The target was a CMP/dCMP-type deaminase domain-containing protein from Caudoviricetes sp.: MNIDTTIVKNLKTLALSGGHPKVWVASALVHRNKIISYGTNQMKTHPYQHRYSKNDQCVYWHAETLAIYNADKKLNFDKFKKSVLYVVRVKYNGAGKNKFVSGLAKPCDGCMRCIKKYEIKSVIYTLDFEENVDENFGVMIL

The starting design was a 65-residue minibinder: DEEKEDLRNRLADFAFDAAAAAKAQGPNGEVGYDIRSLATPFLSDQMDPKDAREALRRLREILSS

Backbone model:
Amino acid sequence: MNIDTTIVKNLKTLALSGGHPKVWVASALVHRNKIISYGTNQMKTHPYQHRYSKNDQCVYWHAETLAIYNADKKLNFDKFKKSVLYVVRVKYNGAGKNKFVSGLAKPCDGCMRCIKKYEIKSVIYTLDFEENVDENFGVMIL
Amino acid sequence: DEEKEDLRNRLADFAFDAAAAAKAQGPNGEVGYDIRSLATPFLSDQMDPKDAREALRRLREILSS
Repeated sequence: MNIDTTIVKNLKTLALSGGHPKVWVASALVHRNKIISYGTNQMKTHPYQHRYSKNDQCVYWHAETLAIYNADKKLNFDKFKKSVLYVVRVKYNGAGKNKFVSGLAKPCDGCMRCIKKYEIKSVIYTLDFEENVDENFGVMIL
Repeated sequence: DEEKEDLRNRLADFAFDAAAAAKAQGPNGEVGYDIRSLATPFLSDQMDPKDAREALRRLREILSS
């Protein structure tokens, strides 16, 4: 699996630009190594997110579902099967070196239902930062 | 080709460092919005080097103000 780390870094930047005080997640749908769409978690609700959530209290936009929603305006359904979804989270690590680091971005159950409905080929997601360990990623082949 | 990819990587690193510095200053909102506007072109793998240099110039100005 070839992971484009520049896409990951740019999504970290996008995640940090979000309005949420502590939760910074960004996602992009990639087809043929090109970004088709992206999304960030929002502090607002939407029926599209509600459709896939298990409980009504977790209906705020997630980065994954927003990215897929935006891609659906651009791609035929069949092309989602050849697409890769990147999910990137950033978290605050404290004052000092490496203040902002990767956090675990494995999609929640609601977002997984959306991902599976579109038959997206694979998901690449960030893992929690570890000192003195080269950055690695979670990969789901679906 | 290698030059374009190197520039793309360097811009991504710079943009992240700038975003981290701005976020560490607290909830000033305005800088966060500007960072999002500048980060969007970096998500494209087709960014022209001229546009990349302009994005770096604008980012530097925001951080200096």

The site comprised a target helix running through Thr6, Lys9, Asn10, Thr13, Leu14, Leu16 and Ser17, the following loop with Gly18 and His20, and the strand residues Trp24, Ile35, Tyr38 and Phe100. Nothing here was measured; every structure and outcome was predicted. The starting design, which had no reliable bound model, was the first baseline.

## Round 1: E5L/R36Y

One would expect E5L/R36Y to bind more weakly than the baseline. Two charged residues, on the binder's first and second helices, became more hydrophobic. Neither design docked convincingly, so contacts could not explain the drop, and the starting sequence stayed.

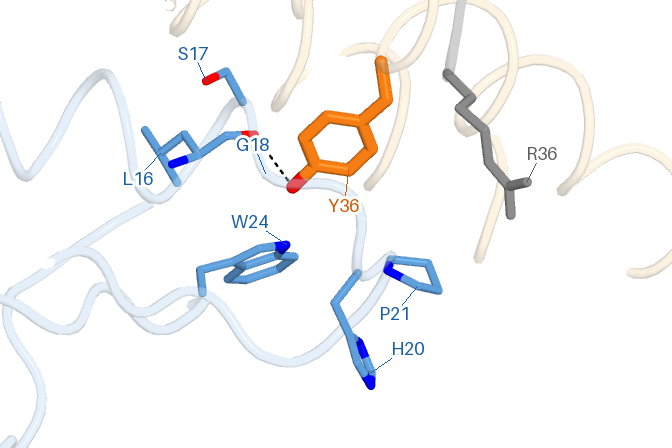
R36Y near target Leu16, Ser17 and Trp24, with the old binder laid onto the new pose (old side chain gray, new one orange, target residues blue). Dashes in these pictures mark polar contacts in a single prediction; a bond that most other predictions lack is treated as absent in the text.

## Round 2: K23Y/G32N

K23Y/G32N likely disfavored complex formation. It put an aromatic ring on helix 1 and a small amide on helix 2, but the binder's placement remained uncertain. The pair was discarded with no structural explanation available.

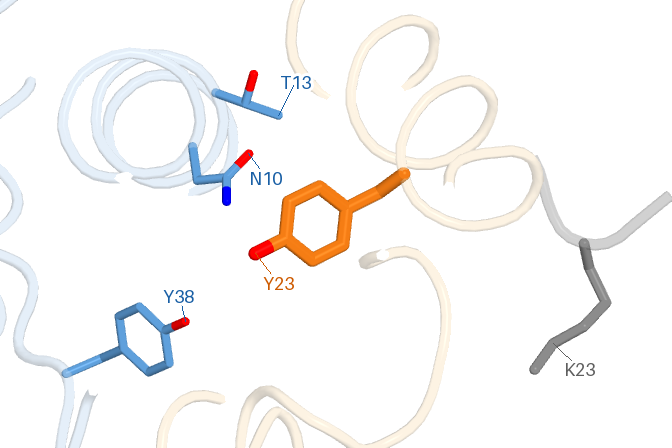
K23Y near target Asn10, Thr13 and Tyr38, with the old binder laid onto the new pose.

## Round 3: A20Q/K23R/T40I

The predicted interface of A20Q/K23R/T40I was better than the baseline's, and a credible complex appeared. On binder helix 1, Arg23 hydrogen-bonded to the backbone of target Leu16 and Gly18 and lay against target Leu16, Trp24 and Phe100. Binder Gln20 also met Phe100, while Ile40 on helix 2 just grazed target Tyr38.

Arginine's flat guanidinium group can donate to several carbonyls and rest against aromatic rings, which plausibly suited this spot better than lysine's amine. The gain belonged to the trio, though, and all three were carried forward.

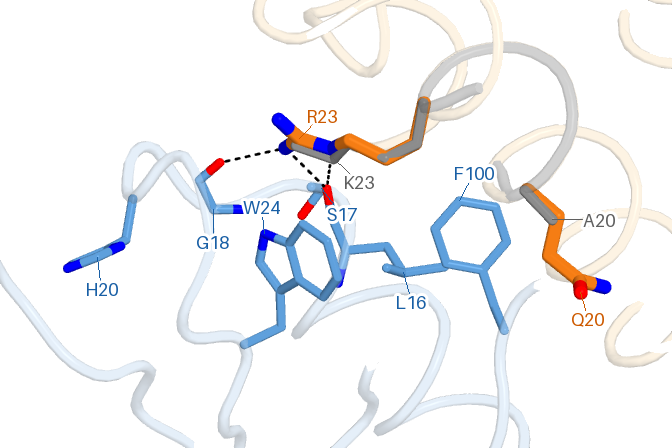
K23R and A20Q with target Leu16, Gly18, Trp24 and Phe100.

## Round 4: R8N/D13E/Q20M/D45W

Introducing R8N/D13E/Q20M/D45W sharply lowered the predicted affinity. In the baseline, binder Arg8 and Asp13 formed salt bridges with target Asp4 and Lys9, respectively. Binder Gln20 leaned on target Phe100, and Asp45, in a loop, brushed target Lys34.

The variant had no dependable pose and was dropped. Removing one charge pair while lengthening the acid in the other may have contributed, but no single replacement could be blamed.

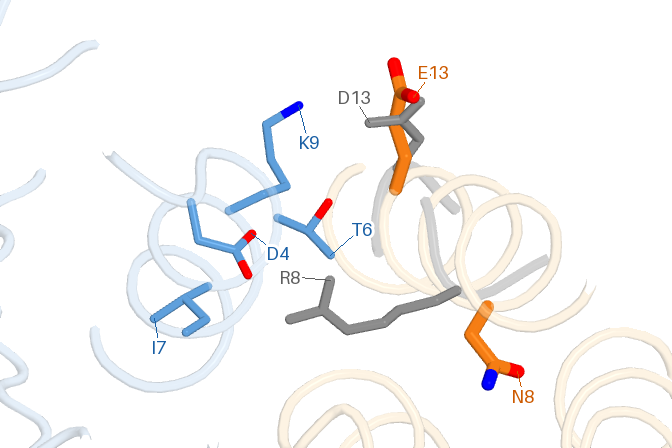
D13E and R8N near target Asp4, Thr6 and Lys9, with the variant laid onto the earlier pose.

## Round 5: N9E/L43M

The N9E/L43M mutant was predicted to bind about as well as the baseline. Binder Asn9 had hydrogen-bonded to target Thr6, which Glu9 only skimmed. On helix 2, Met43 kept leucine's contacts with target Asn10, Ile35 and Tyr38 and also reached Leu11 and Leu14. Broader packing may have offset the lost bond, or both changes may have mattered little. The baseline stood.

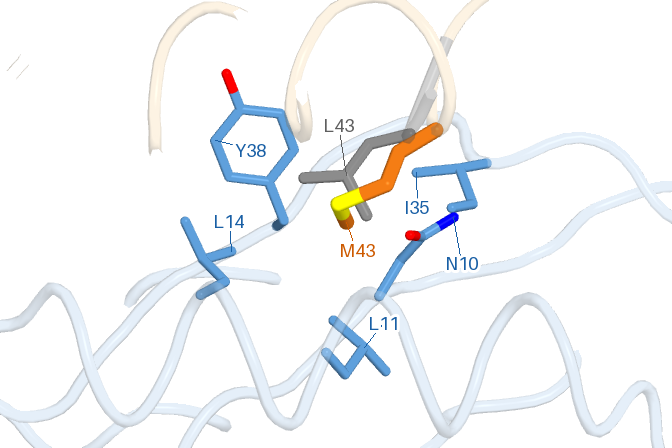
L43M among target Asn10, Leu11, Leu14, Ile35 and Tyr38.

## Round 6: R8K/D13E/R23V

Modelling R8K/D13E/R23V suggested poorer binding. The first two replacements preserved charge but altered the geometry available for the salt bridges to target Asp4 and Lys9. Valine's short side chain could supply none of binder Arg23's hydrogen bonds to the target backbone. Any of these might explain why the pose became unreliable, and none was kept.

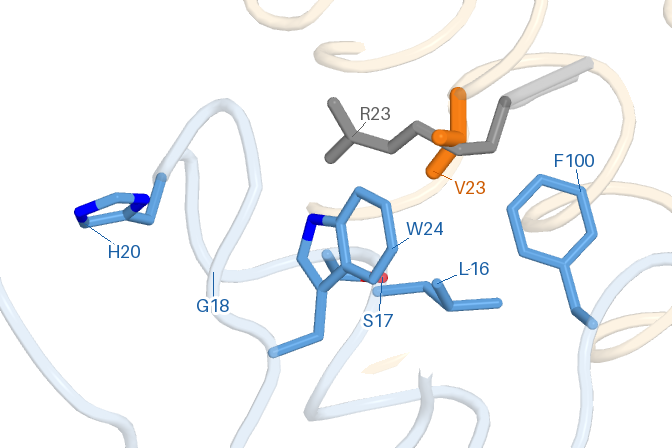
R23V beside target Leu16, Gly18, Trp24 and Phe100.

## Round 7: R23I/I40M/F42Y

One would expect R23I/I40M/F42Y to bind far more weakly than the baseline. Binder Ile40 and Phe42 had made only glancing contact with target Tyr38 and Asn10, whereas Arg23 had both hydrogen-bonded and packed. That made losing the arginine the likeliest reason no convincing complex formed, although it was not tested alone here. The variant was set aside.

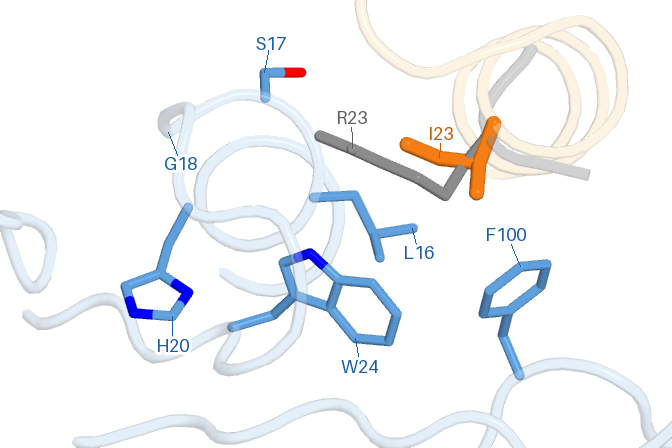
R23I beside target Leu16, Gly18, Trp24 and Phe100.

## Round 8: F16W/A24M/I35A/L43W

F16W/A24M/I35A/L43W likely disfavored complex formation strongly. Three replacements enlarged residues that already touched the target: binder Phe16 lay along target Lys9, Lys12 and Leu16, Ala24 against Phe100, and Leu43 against Asn10, Ile35 and Tyr38. The fourth trimmed the binder's own Ile35, which had only a light touch on target Thr13. Crowding was a reasonable guess, but there was no trustworthy pose to check it against. The baseline was unchanged.

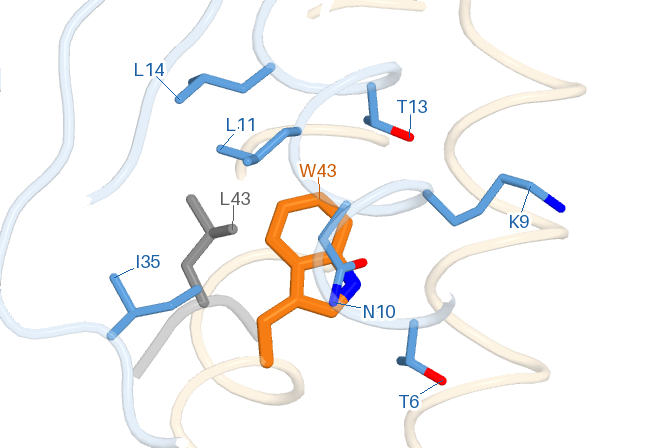
L43W near target Asn10, Leu14 and Ile35, with the variant laid onto the earlier pose.

## Round 9: E5R/F16L/A39V/L43M

For E5R/F16L/A39V/L43M, the computed interface improved on the baseline's. Binder Val39 packed on target Asn10, where alanine had merely brushed Thr13, and Met43 added target Leu14 to leucine's contacts. Binder Leu16 covered less than phenylalanine had, but kept target Lys12 and the backbone hydrogen bond to Thr13. Arg5 found no stable partner, whereas Glu5 had skimmed target Thr6.

Elsewhere, binder Asn9 gained a hydrogen bond to target Lys9 and Asp13 packed against that lysine, while Arg8 lost target Asp4 and Thr6. The Arg8 salt bridge thus appeared dispensable. Fuller packing along helix 2 may have helped, and all four replacements entered the baseline.

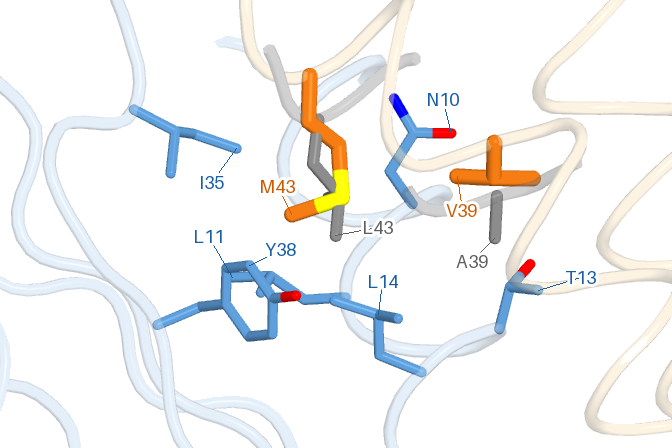
L43M and A39V with target Asn10, Thr13, Leu14, Ile35 and Tyr38.

## Round 10: R23E

Introducing R23E alone greatly reduced the predicted affinity. By then binder Arg23 hydrogen-bonded to the backbone of target Leu16, Gly18 and His20, besides packing on Leu16, Trp24 and Phe100. With glutamate, the model could no longer place the binder reliably.

Carbonyls at the end of a helix favor donors and positive charge, and a carboxylate offers neither. This single replacement gave the clearest evidence that position 23 mattered, and arginine stayed.

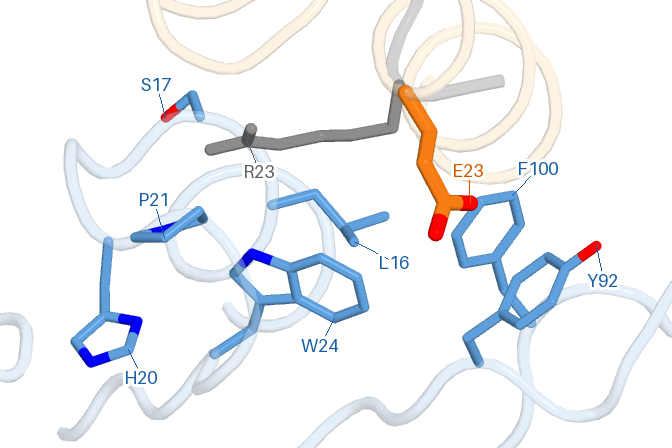
R23E near target Leu16, His20, Trp24 and Phe100, with the variant laid onto the earlier pose.

## Round 11: S44N

The S44N mutant was expected to bind more tightly than the baseline. Ser44, on binder helix 2, had no consistent target contact. The longer asparagine packed on target Ile35 and hydrogen-bonded to its backbone, as an amide can at an exposed strand edge. That probably outweighed the loss of the bond between binder Asn9 and target Lys9, and S44N was retained.

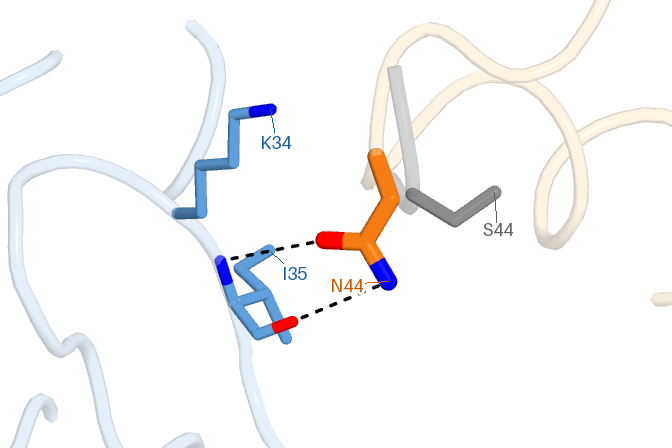
S44N beside target Lys34 and Ile35.

## Round 12: A15L/F42N/A52L

Calculations on A15L/F42N/A52L suggested better binding. Binder Asn42 hydrogen-bonded to target Asn10, an amide pairing unavailable to phenylalanine, which no longer made steady contact. Leu15 only grazed target Thr13, as alanine had, and position 52 on helix 3 still had no regular target partner.

Binder Val31 and Val39 also settled against target Ser17 and Thr13, and Asn9 regained its bond to target Lys9. The leucines might have acted indirectly through the binder's fold. All three replacements were kept.

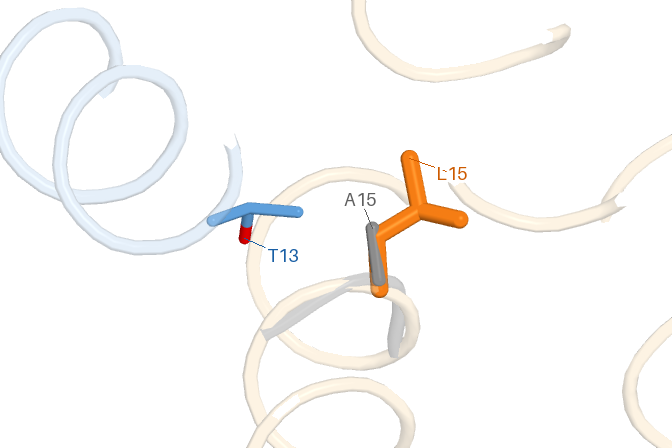
A15L beside target Thr13.

## Round 13: N9E/G32L

One would expect N9E/G32L to bind more tightly than the baseline. Binder Gly32 had offered no stable contact, but Leu32 packed on target Ser17. Glu9 traded asparagine's hydrogen bonds to target Thr6 and Lys9 for packing on Thr6. Binder Ala12, Val31 and Asn42 lost their respective contacts with target Lys9, Ser17 and Asn10.

Since N9E had been part of a neutral pair in round 5, G32L was the more plausible contributor, adding surface and better helix propensity. It was not isolated, however, and both joined the baseline.

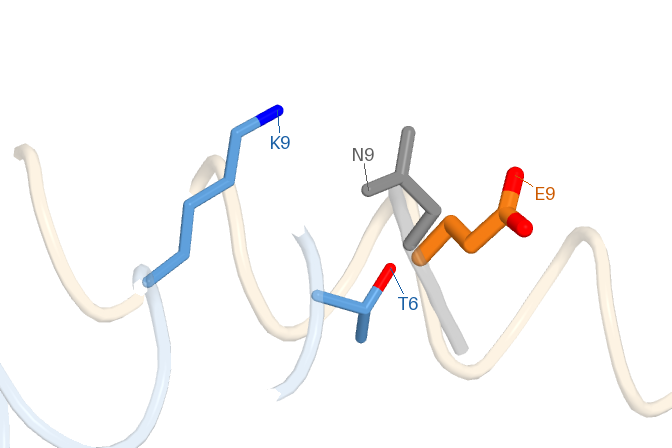
N9E beside target Thr6 and Lys9.

## Round 14: L15Y/A19Q/Q20M

L15Y/A19Q/Q20M likely made complex formation much less favorable. Binder Ala19 had sat against target Thr13 and Leu16, where glutamine may not have fitted. Tyrosine added bulk at position 15, near Thr13, and methionine removed the amide beside target Phe100. No reliable pose remained to separate these effects, and the variant was abandoned.

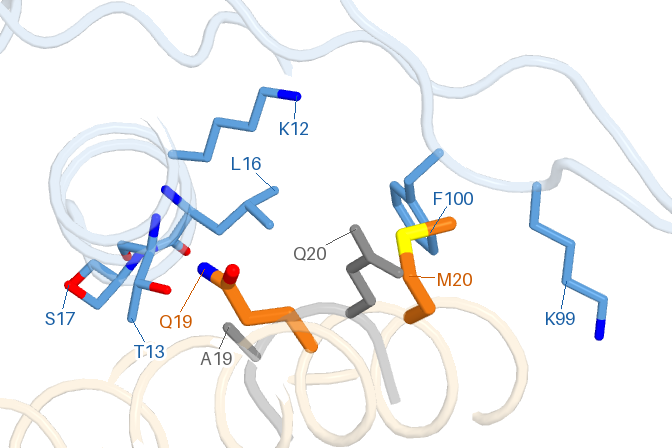
Q20M and A19Q near target Thr13, Leu16 and Phe100, with the variant laid onto the earlier pose.

## Round 15: D13E/L15K/R23L

The modelled interface of D13E/L15K/R23L was far worse than the baseline's, with the docking again uncertain. Leucine could not reproduce binder Arg23's hydrogen bonds, consistent with the other substitutes for that arginine. Glu13 may have disturbed the salt bridge to target Lys9, and Lys15 put a charge at a marginal contact with target Thr13. None was carried forward.

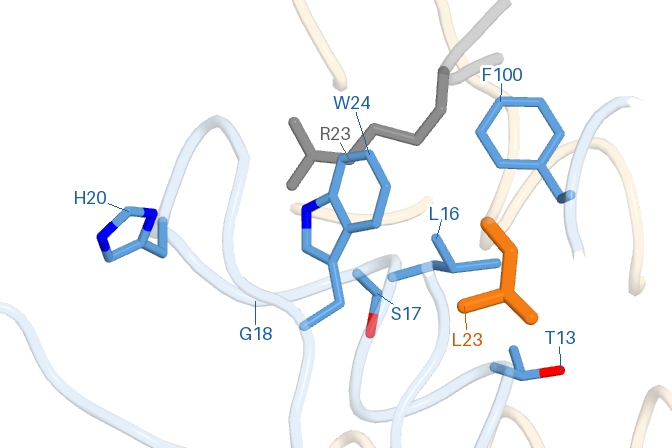
R23L near target Leu16, Gly18, His20 and Trp24, with the variant laid onto the earlier pose.

## Round 16: E9N/L16H/L32V

Introducing E9N/L16H/L32V cut the predicted affinity steeply and left no credible pose. Binder Glu9 had rested on target Thr6, Leu16 on Lys9 and Lys12, and Leu32 on Ser17. Asn9 had been tolerated earlier, so suspicion fell on the other two. Histidine is a more polar partner for the lysines' aliphatic stems, and valine is shorter and less helix-friendly than leucine. The baseline was retained.

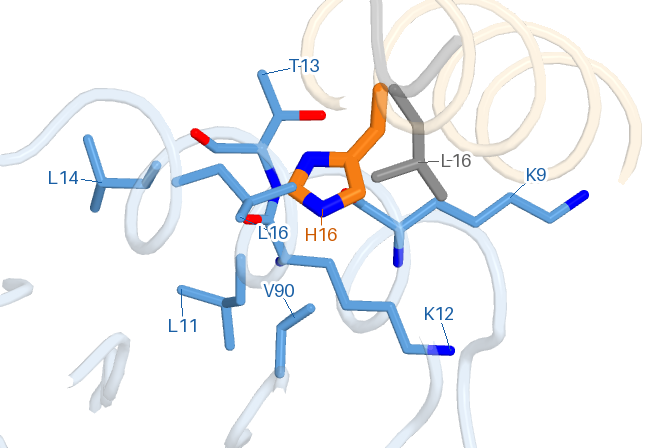
L16H near target Lys9, Lys12 and Thr13, with the variant laid onto the earlier pose.

## The resulting design

The best design came from round 13, with a confidently modelled interface and far better predicted binding than the start: DEEKRDLRERLADFLLDAAQAARAQGPNGEVLYDIRSLVIPNMNDQMDPKDLREALRRLREILSS

It carried E5R/N9E/A15L/F16L/A20Q/K23R/G32L/A39V/T40I/F42N/L43M/S44N/A52L.

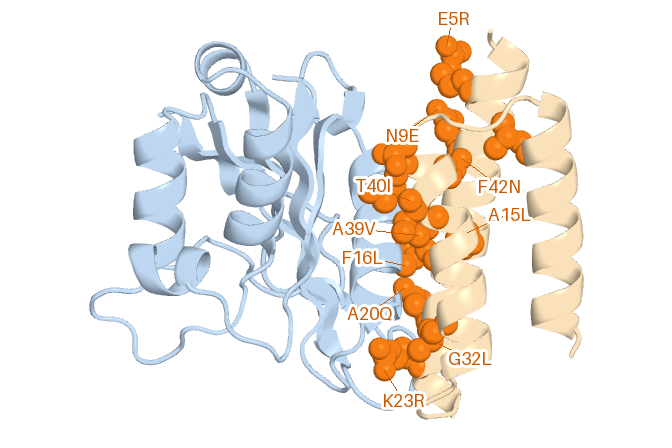
The final complex, with the target pale blue, the binder pale orange and side chains that differ from the start as orange spheres.

## What this target wanted

On binder helix 1, the predictions favored Arg23 most clearly, bonding to the backbone of target Leu16, Gly18 and His20 and packing against Trp24 and Phe100. Gln20 and a small Ala24 also met Phe100. Along the target helix, the favored arrangement had Asp13 paired with Lys9, leucine at binder position 16 against Lys9 and Lys12, and a compact Ala19 against Thr13 and Leu16.

On helix 2, they favored mostly medium-sized hydrophobic side chains: Val39 on target Asn10 and Thr13, Ile40 on Leu14 and Tyr38, and Met43 across Asn10, Leu14, Ile35 and Tyr38. Binder Leu32 and Arg36 covered target Ser17. Asn44 helped when introduced, although its contact was not among those of the final interface.

The clearest thing to avoid was an acid at binder position 23, and every variant with a hydrophobic residue there also fared worse. Glu13, Met20, extra bulk at 19 or 24, tryptophan at 16 or 43, His16 and Val32 appeared only in disfavored combinations, so those warnings were more tentative.